Student: The target is a DUF4936 domain-containing protein from Rhodocyclales: MDRSTEPIDFYVYFRLREDIDQQDAAAGILAMQAALARRTGVSGRLMRRRGDPRTWMEIYEAVTDPAGFEHALAETVAEHKLGELLEPGSARHLEQFVQCV

The starting minibinder is: SEELRRAIEAVAEQSGGAMRAYLRPDEDPFGRPAIAAYAELRRPDGSWRSVVQISARADDPRADRMFALYLAIALRVWREENQ

Structure prediction before any mutation:
Amino acid sequence: MDRSTEPIDFYVYFRLREDIDQQDAAAGILAMQAALARRTGVSGRLMRRRGDPRTWMEIYEAVTDPAGFEHALAETVAEHKLGELLEPGSARHLEQFVQCV
Amino acid sequence: SEELRRAIEAVAEQSGGAMRAYLRPDEDPFGRPAIAAYAELRRPDGSWRSVVQISARADDPRADRMFALYLAIALRVWREENQ
């Protein structure tokens, strides 16, 4: 069932550079998520892949304005320079999901 | 994808060559084919520093629009920091 107002969950995967303090990296991403929450009202979560501690995931649930949110996310990530945390040669991977039922 | 082509060209043109953008084949963390968009900033020594790295699955119909958005934002952030 396709509804134009159905909430969307955003998932962003990336691989953290090996030579960075993971506590410092987490603090930087959490600061970005706090700024994003002030702009959009969407709270983020930050997760680490079990068994692969340098693969991290940002989660943003129940987004009702996905175009506006994606714009704000891109701006906030750029302003906080989160691309500098990534393993060289890698990228942030963004996916959008909706509930099946 | 005319919008994406224009966005890539605009990065170099509107930064006076201080930035560049391109697409590259990539692979997501689950081993599926992907495409990544990069924006890079020229350093004084002539080397390039990546400032945007965004990837989408190769079959994502929204990828071109997303890449264009991220490239436009990278250019805007550069302008704000250099003007």

All structures and changes in binding here are predicted rather than measured.

Suppose I introduce A36F, Y70L, R76N and V77M into the binder. What happens to binding?

Tutor: Predicted binding drops sharply. In the starting design, binder Y70 rests on target A74 and binder R76 forms a salt bridge with target E75, which neutral asparagine cannot do. The candidate has no reliable docked structure, so the cause is unclear. The start remains the running best.

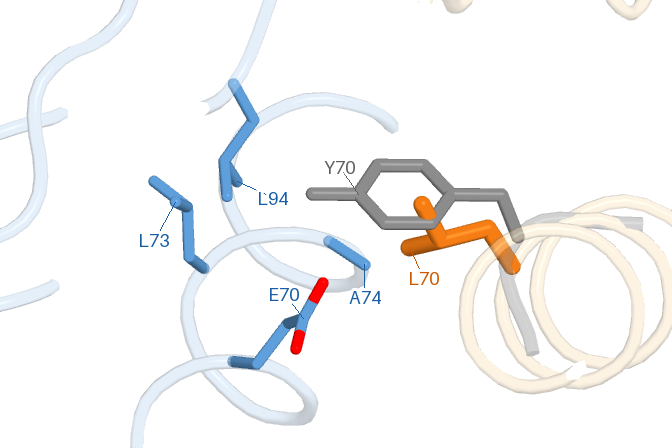
Y70L is overlaid on the starting pose near target E70, L73, A74 and L94, with the old side chain gray, the new one orange and target residues blue. Each close-up shows one of several predicted models, with close polar atoms joined by dashes; the text counts only contacts that most of the models share.

Student: How does the Q53S, S55M candidate bind compared with the running best?

Tutor: More weakly, the predictions say. On the binder's third strand, Q53 lies against target G83, L86 and A91, while the shorter serine reaches only A91, which may explain some of the loss. Binder M55 keeps its backbone pairing with target R92 but gives up a hydrogen bond to target H93.

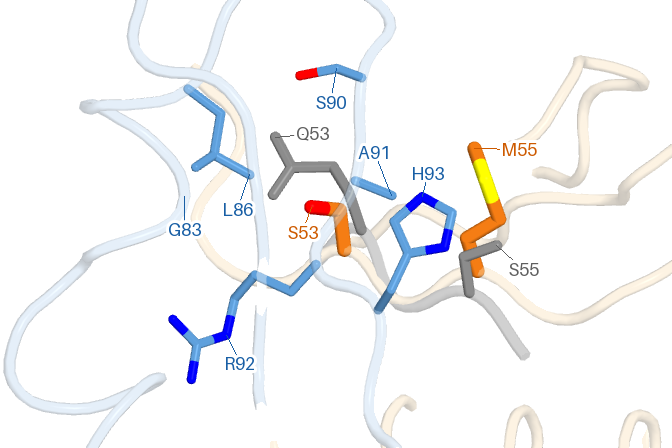
Q53S and S55M appear with target G83, L86, A91, R92 and H93.

Student: Does D26Q with Y70H show enhanced affinity?

Tutor: Yes, predicted affinity is enhanced, and both swaps carry forward. Binder H70 sits on target A74 as tyrosine did, and binder Q26 only grazes target G89 through A91 and H93. Binder P29 and R57 gain packing on target T55 and E95, respectively, but the swapped residues' own contacts don't explain the improvement.

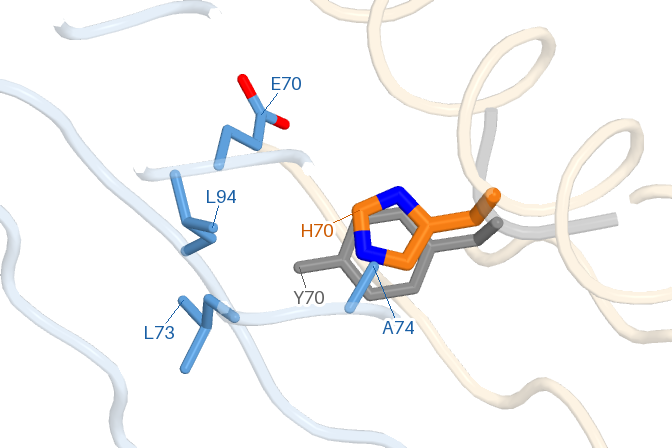
Y70H appears with target E70, L73, A74 and L94.

Student: What happens if I introduce E27D, S55N, D60E and R62H?

Tutor: Computed binding falls steeply. Binder N55 adds contacts with target A91 and H93, but binder loop residue E60 brings its negative charge near target E95, and binder D28 loses its hydrogen bond to target Y13. Binder D27 and H62 make no lasting contact. Repulsion and the lost bond may contribute.

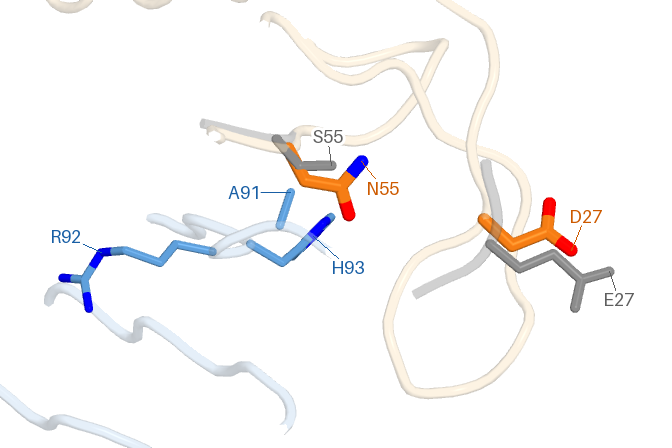
S55N and E27D appear with target A91, R92 and H93.

Student: How does Q26Y with R32D compare with the running best?

Tutor: It is predicted to bind about as well, and neither swap is kept. Binder Y26 settles against target S90 and A91, hydrogen bonding to the latter's backbone. Meanwhile, D32 on the binder's second strand loses arginine's hydrogen bond to target Y13 and salt bridge with target E95. Gain and loss may cancel.

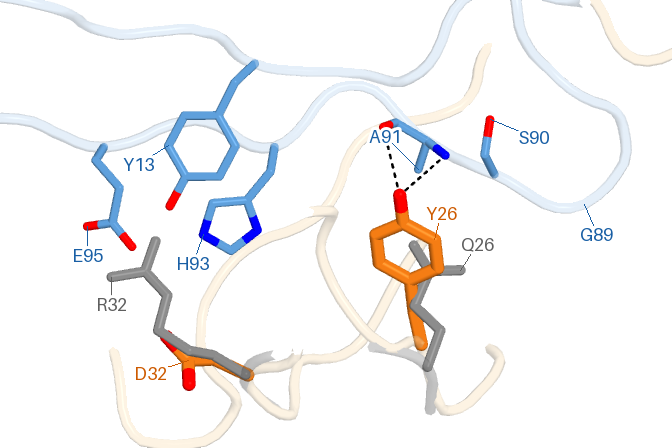
Q26Y and R32D appear with target Y13, S90, A91, H93 and E95.

Student: Do D28E, F30Y, R32N and Q53R enhance affinity?

Tutor: No, predicted affinity is greatly diminished. Binder D28, F30 and R32 all touch target Y13 in the running best, so this disturbs a whole cluster while putting a long, positive side chain at binder position 53. No trustworthy pose emerges to show which swap matters.

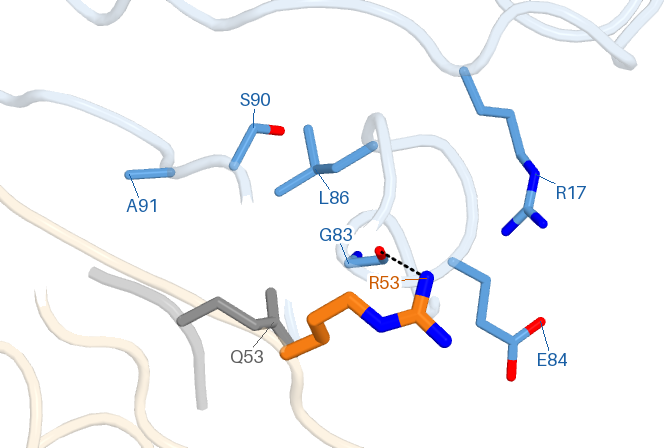
Q53R appears with target R17, G83, E84, L86 and A91.

Student: Suppose I introduce F30M, Q53E, M66I and V77L. What happens?

Tutor: Predicted binding increases, and all four join the running best. Binder M30 keeps the contacts with target Y13 and R49, binder E53 those with target G83, L86 and A91, and binder I66 that with target L94. On the binder's second helix, the longer L77 now reaches target A78, and elsewhere binder Y38 gains packing on target S90 and A91. Better nonpolar contact may help, though no swap is isolated.

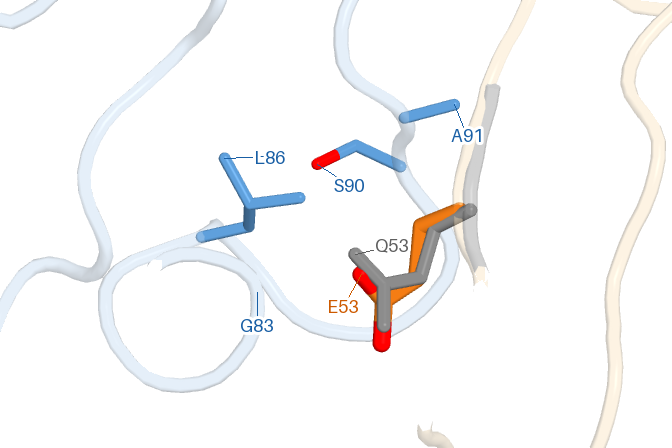
Q53E appears with target G83, L86, S90 and A91.

Student: How does the A36V, A56K candidate bind by comparison?

Tutor: Far more weakly, as modelled. Both binder alanines only brush the target, whereas V36 presses on target A91 and K56 hydrogen bonds to the backbone of target L94. Yet binder Y38 loses its packing on target S90 and A91. Bulkier strand residues may disturb the neighboring fit.

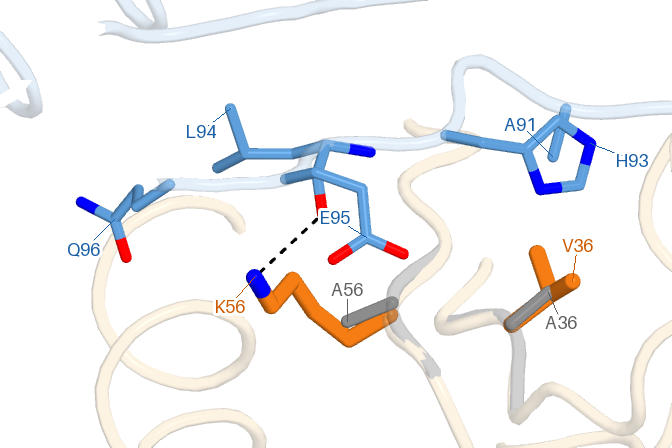
A56K and A36V appear with target A91, H93, L94 and E95.

Student: Does A56I with I73V enhance affinity?

Tutor: No, computed affinity is diminished. Binder I56 skims target H93 and L94 just as alanine does. Binder I73 spans H71, A74 and E75 on a target helix, and valine, one carbon smaller, loses H71. That thinner packing could be the cost.

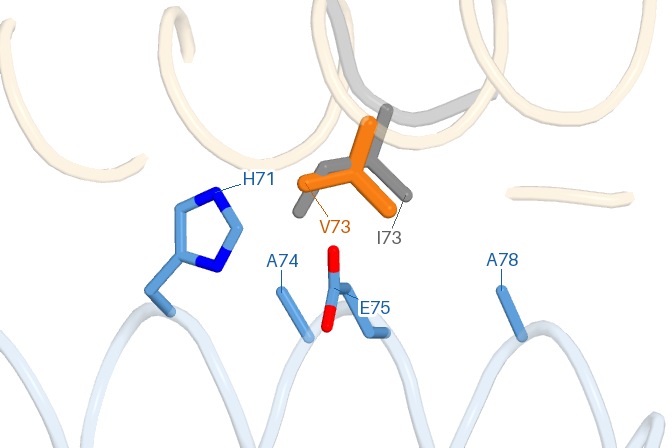
I73V appears with target H71, A74, E75 and A78.

Student: What happens to binding with Q14E and S55G?

Tutor: It is predicted to increase, and both swaps are kept. Position 14, on the binder's first helix, makes no stable target contact either way. Binder G55 gives up serine's hydrogen bond to target H93 but keeps the backbone pairing with target R92 and L94. Binder Q26 now packs against H93 and hydrogen bonds to it and to target G89's backbone. Removing the side chain may make room for that arrangement.

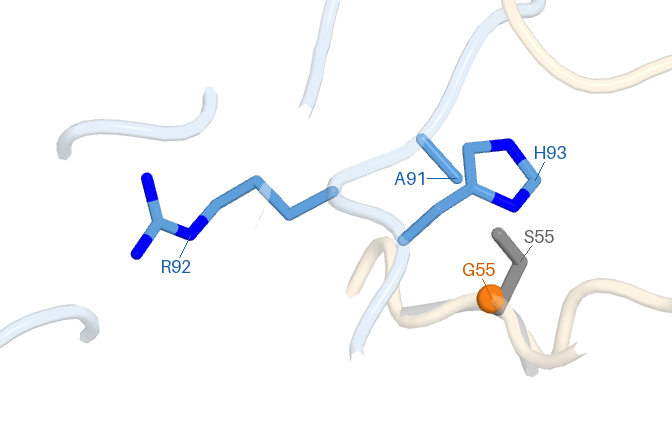
S55G appears with target A91, R92 and H93.

Student: How does a candidate with R32N, E53S, G55S and L69D compare?

Tutor: Its predicted binding is much weaker. Binder N32 lets go of target Y13 and E95, and binder S53 of target G83 and L86. Binder S55 bonds to target H93 again, while binder Q26 loses its hold there. Binder D69 puts a negative charge beside target E70, where leucine packed. Any of these could contribute.

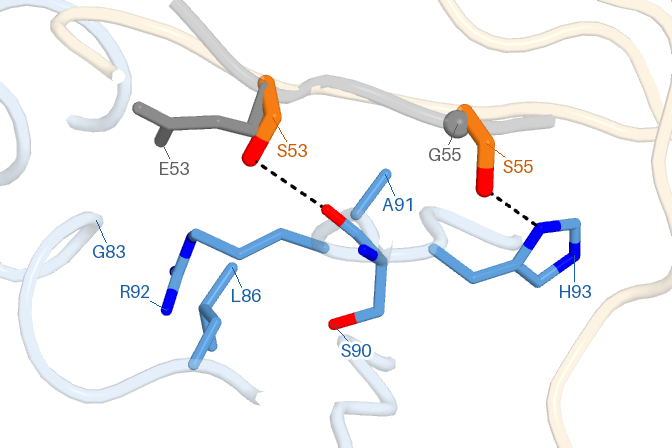
E53S and G55S appear with target G83, L86, A91, R92 and H93.

Student: Do A34L, E53Y, R65Y and R76D enhance affinity?

Tutor: No, expected affinity is far lower. Binder R65 and R76 form salt bridges with target E70 and E75, respectively, and neither replacement is positive. Binder positions 34 and 53 also get bulkier. Without a dependable pose, these remain only possible causes.

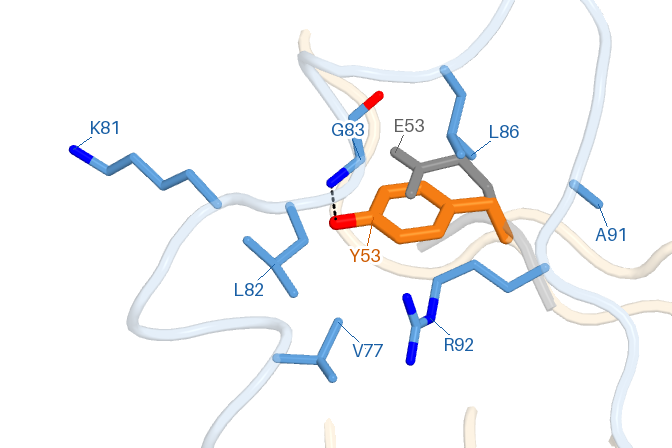
E53Y appears with target V77, K81, L82, G83, L86 and A91.

Student: Suppose I introduce R57N and H70M. What happens?

Tutor: Modelled binding decreases. Binder M70 lies on target A74 as histidine does. Binder N57 still touches target E95, but a neutral hydrogen bond replaces arginine's salt bridge, suggesting that positive charge helps here.

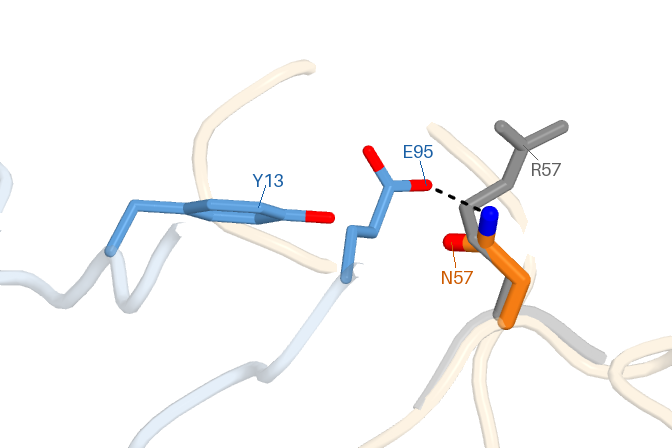
R57N appears with target Y13 and E95.

Student: How does the M30F, E53Q, G55S, L77V candidate compare?

Tutor: It is predicted to bind far more weakly. All four swaps restore starting residues. Binder F30 gains contact with target Y13, binder Q53 bonds to target G83's backbone, and binder V77, like leucine here, only grazes target A78. Once more, binder S55 bonds to target H93 while binder Q26 loses it, hinting that the two compete.

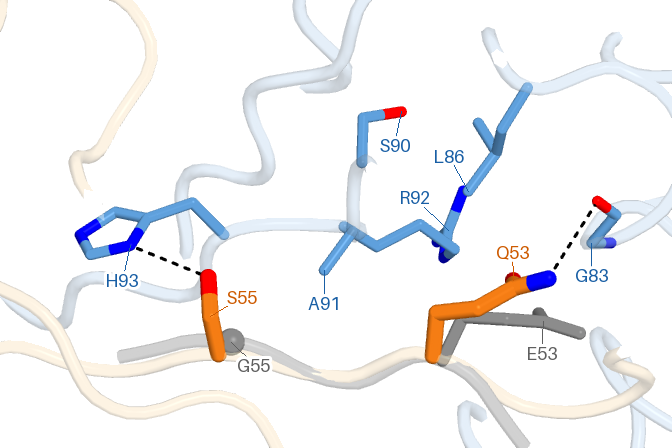
E53Q and G55S appear with target G83, L86, A91, R92 and H93.

Student: Does D28T with I54Y enhance affinity?

Tutor: No, predicted affinity is sharply diminished. Binder D28 hydrogen bonds to target Y13 and packs against Y13 and H93, whereas threonine merely brushes H93. Binder Y54 gains packing on target L94, but binder R32 and R57 both lose their salt bridges to target E95. Either swap could be unsettling this polar network.

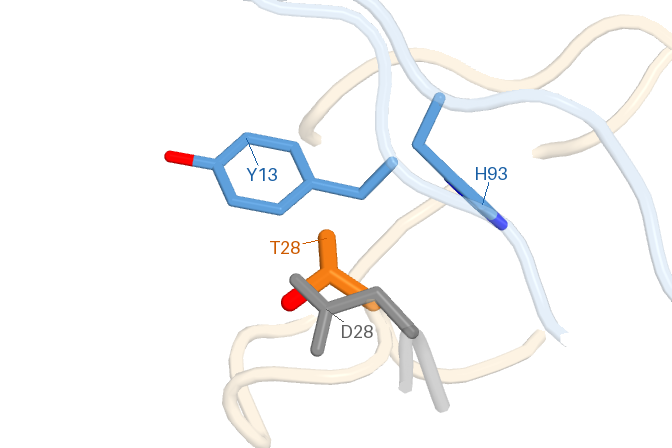
D28T appears with target Y13 and H93.

Student: What happens with A36N and L69K?

Tutor: Computed binding decreases. Binder N36 packs on target A91, and binder K69 keeps leucine's contacts with target E70 and H71 while adding a hydrogen bond to target A67's backbone. However, binder Q26 loses its grip on target H93, which may outweigh those gains.

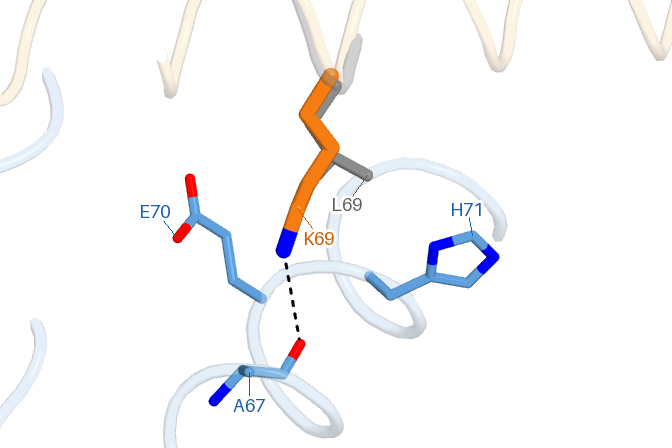
L69K appears with target A67, E70 and H71.

Student: Which design is best overall?

Tutor: The one carrying Q14E, D26Q, F30M, Q53E, S55G, M66I, Y70H and V77L. It has a confidently modelled interface and is predicted to bind far better than the start: SEELRRAIEAVAEESGGAMRAYLRPQEDPMGRPAIAAYAELRRPDGSWRSVVEIGARADDPRADRIFALHLAIALRLWREENQ

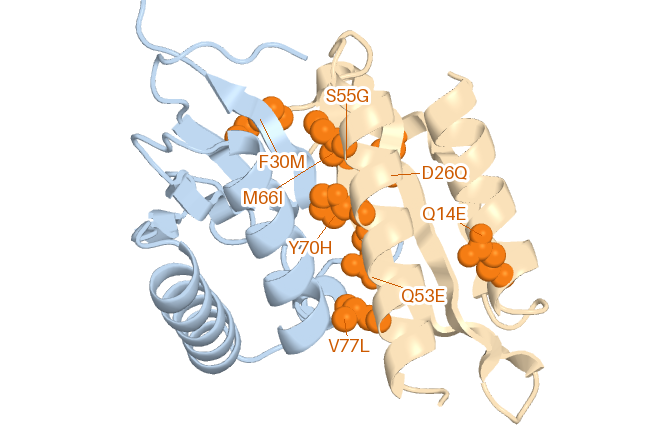
The final complex shows the target in pale blue, the binder in pale orange and side chains that differ from the start as orange spheres.

Student: What does this target want from a binder?

Tutor: The predictions favor a binder strand that pairs with the backbone of target R92 and L94. Along it, they favor glutamate at 53, long enough to cover target G83, L86 and A91, and glycine at 55. Nearby, polar binder residues Q26 and D28 engage target H93 and Y13, with binder P29 packing against both and binder Y38 bonding to the target's G89 and S90 backbone.

They also favor positive charge facing the target's glutamates: binder R32 and R57 at E95, R65 at E70, and R76 at E75. Nonpolar binder residues supply the packing, with I66 on target L94 and L69 and I73 along the target helix, where binder H70 also rests.

They lean against enlarging binder A36 or A56, shortening binder E53 or I73, replacing binder D28, and placing acids near target E70 or E95. Because the swaps come in groups, each preference for a single position is an inference.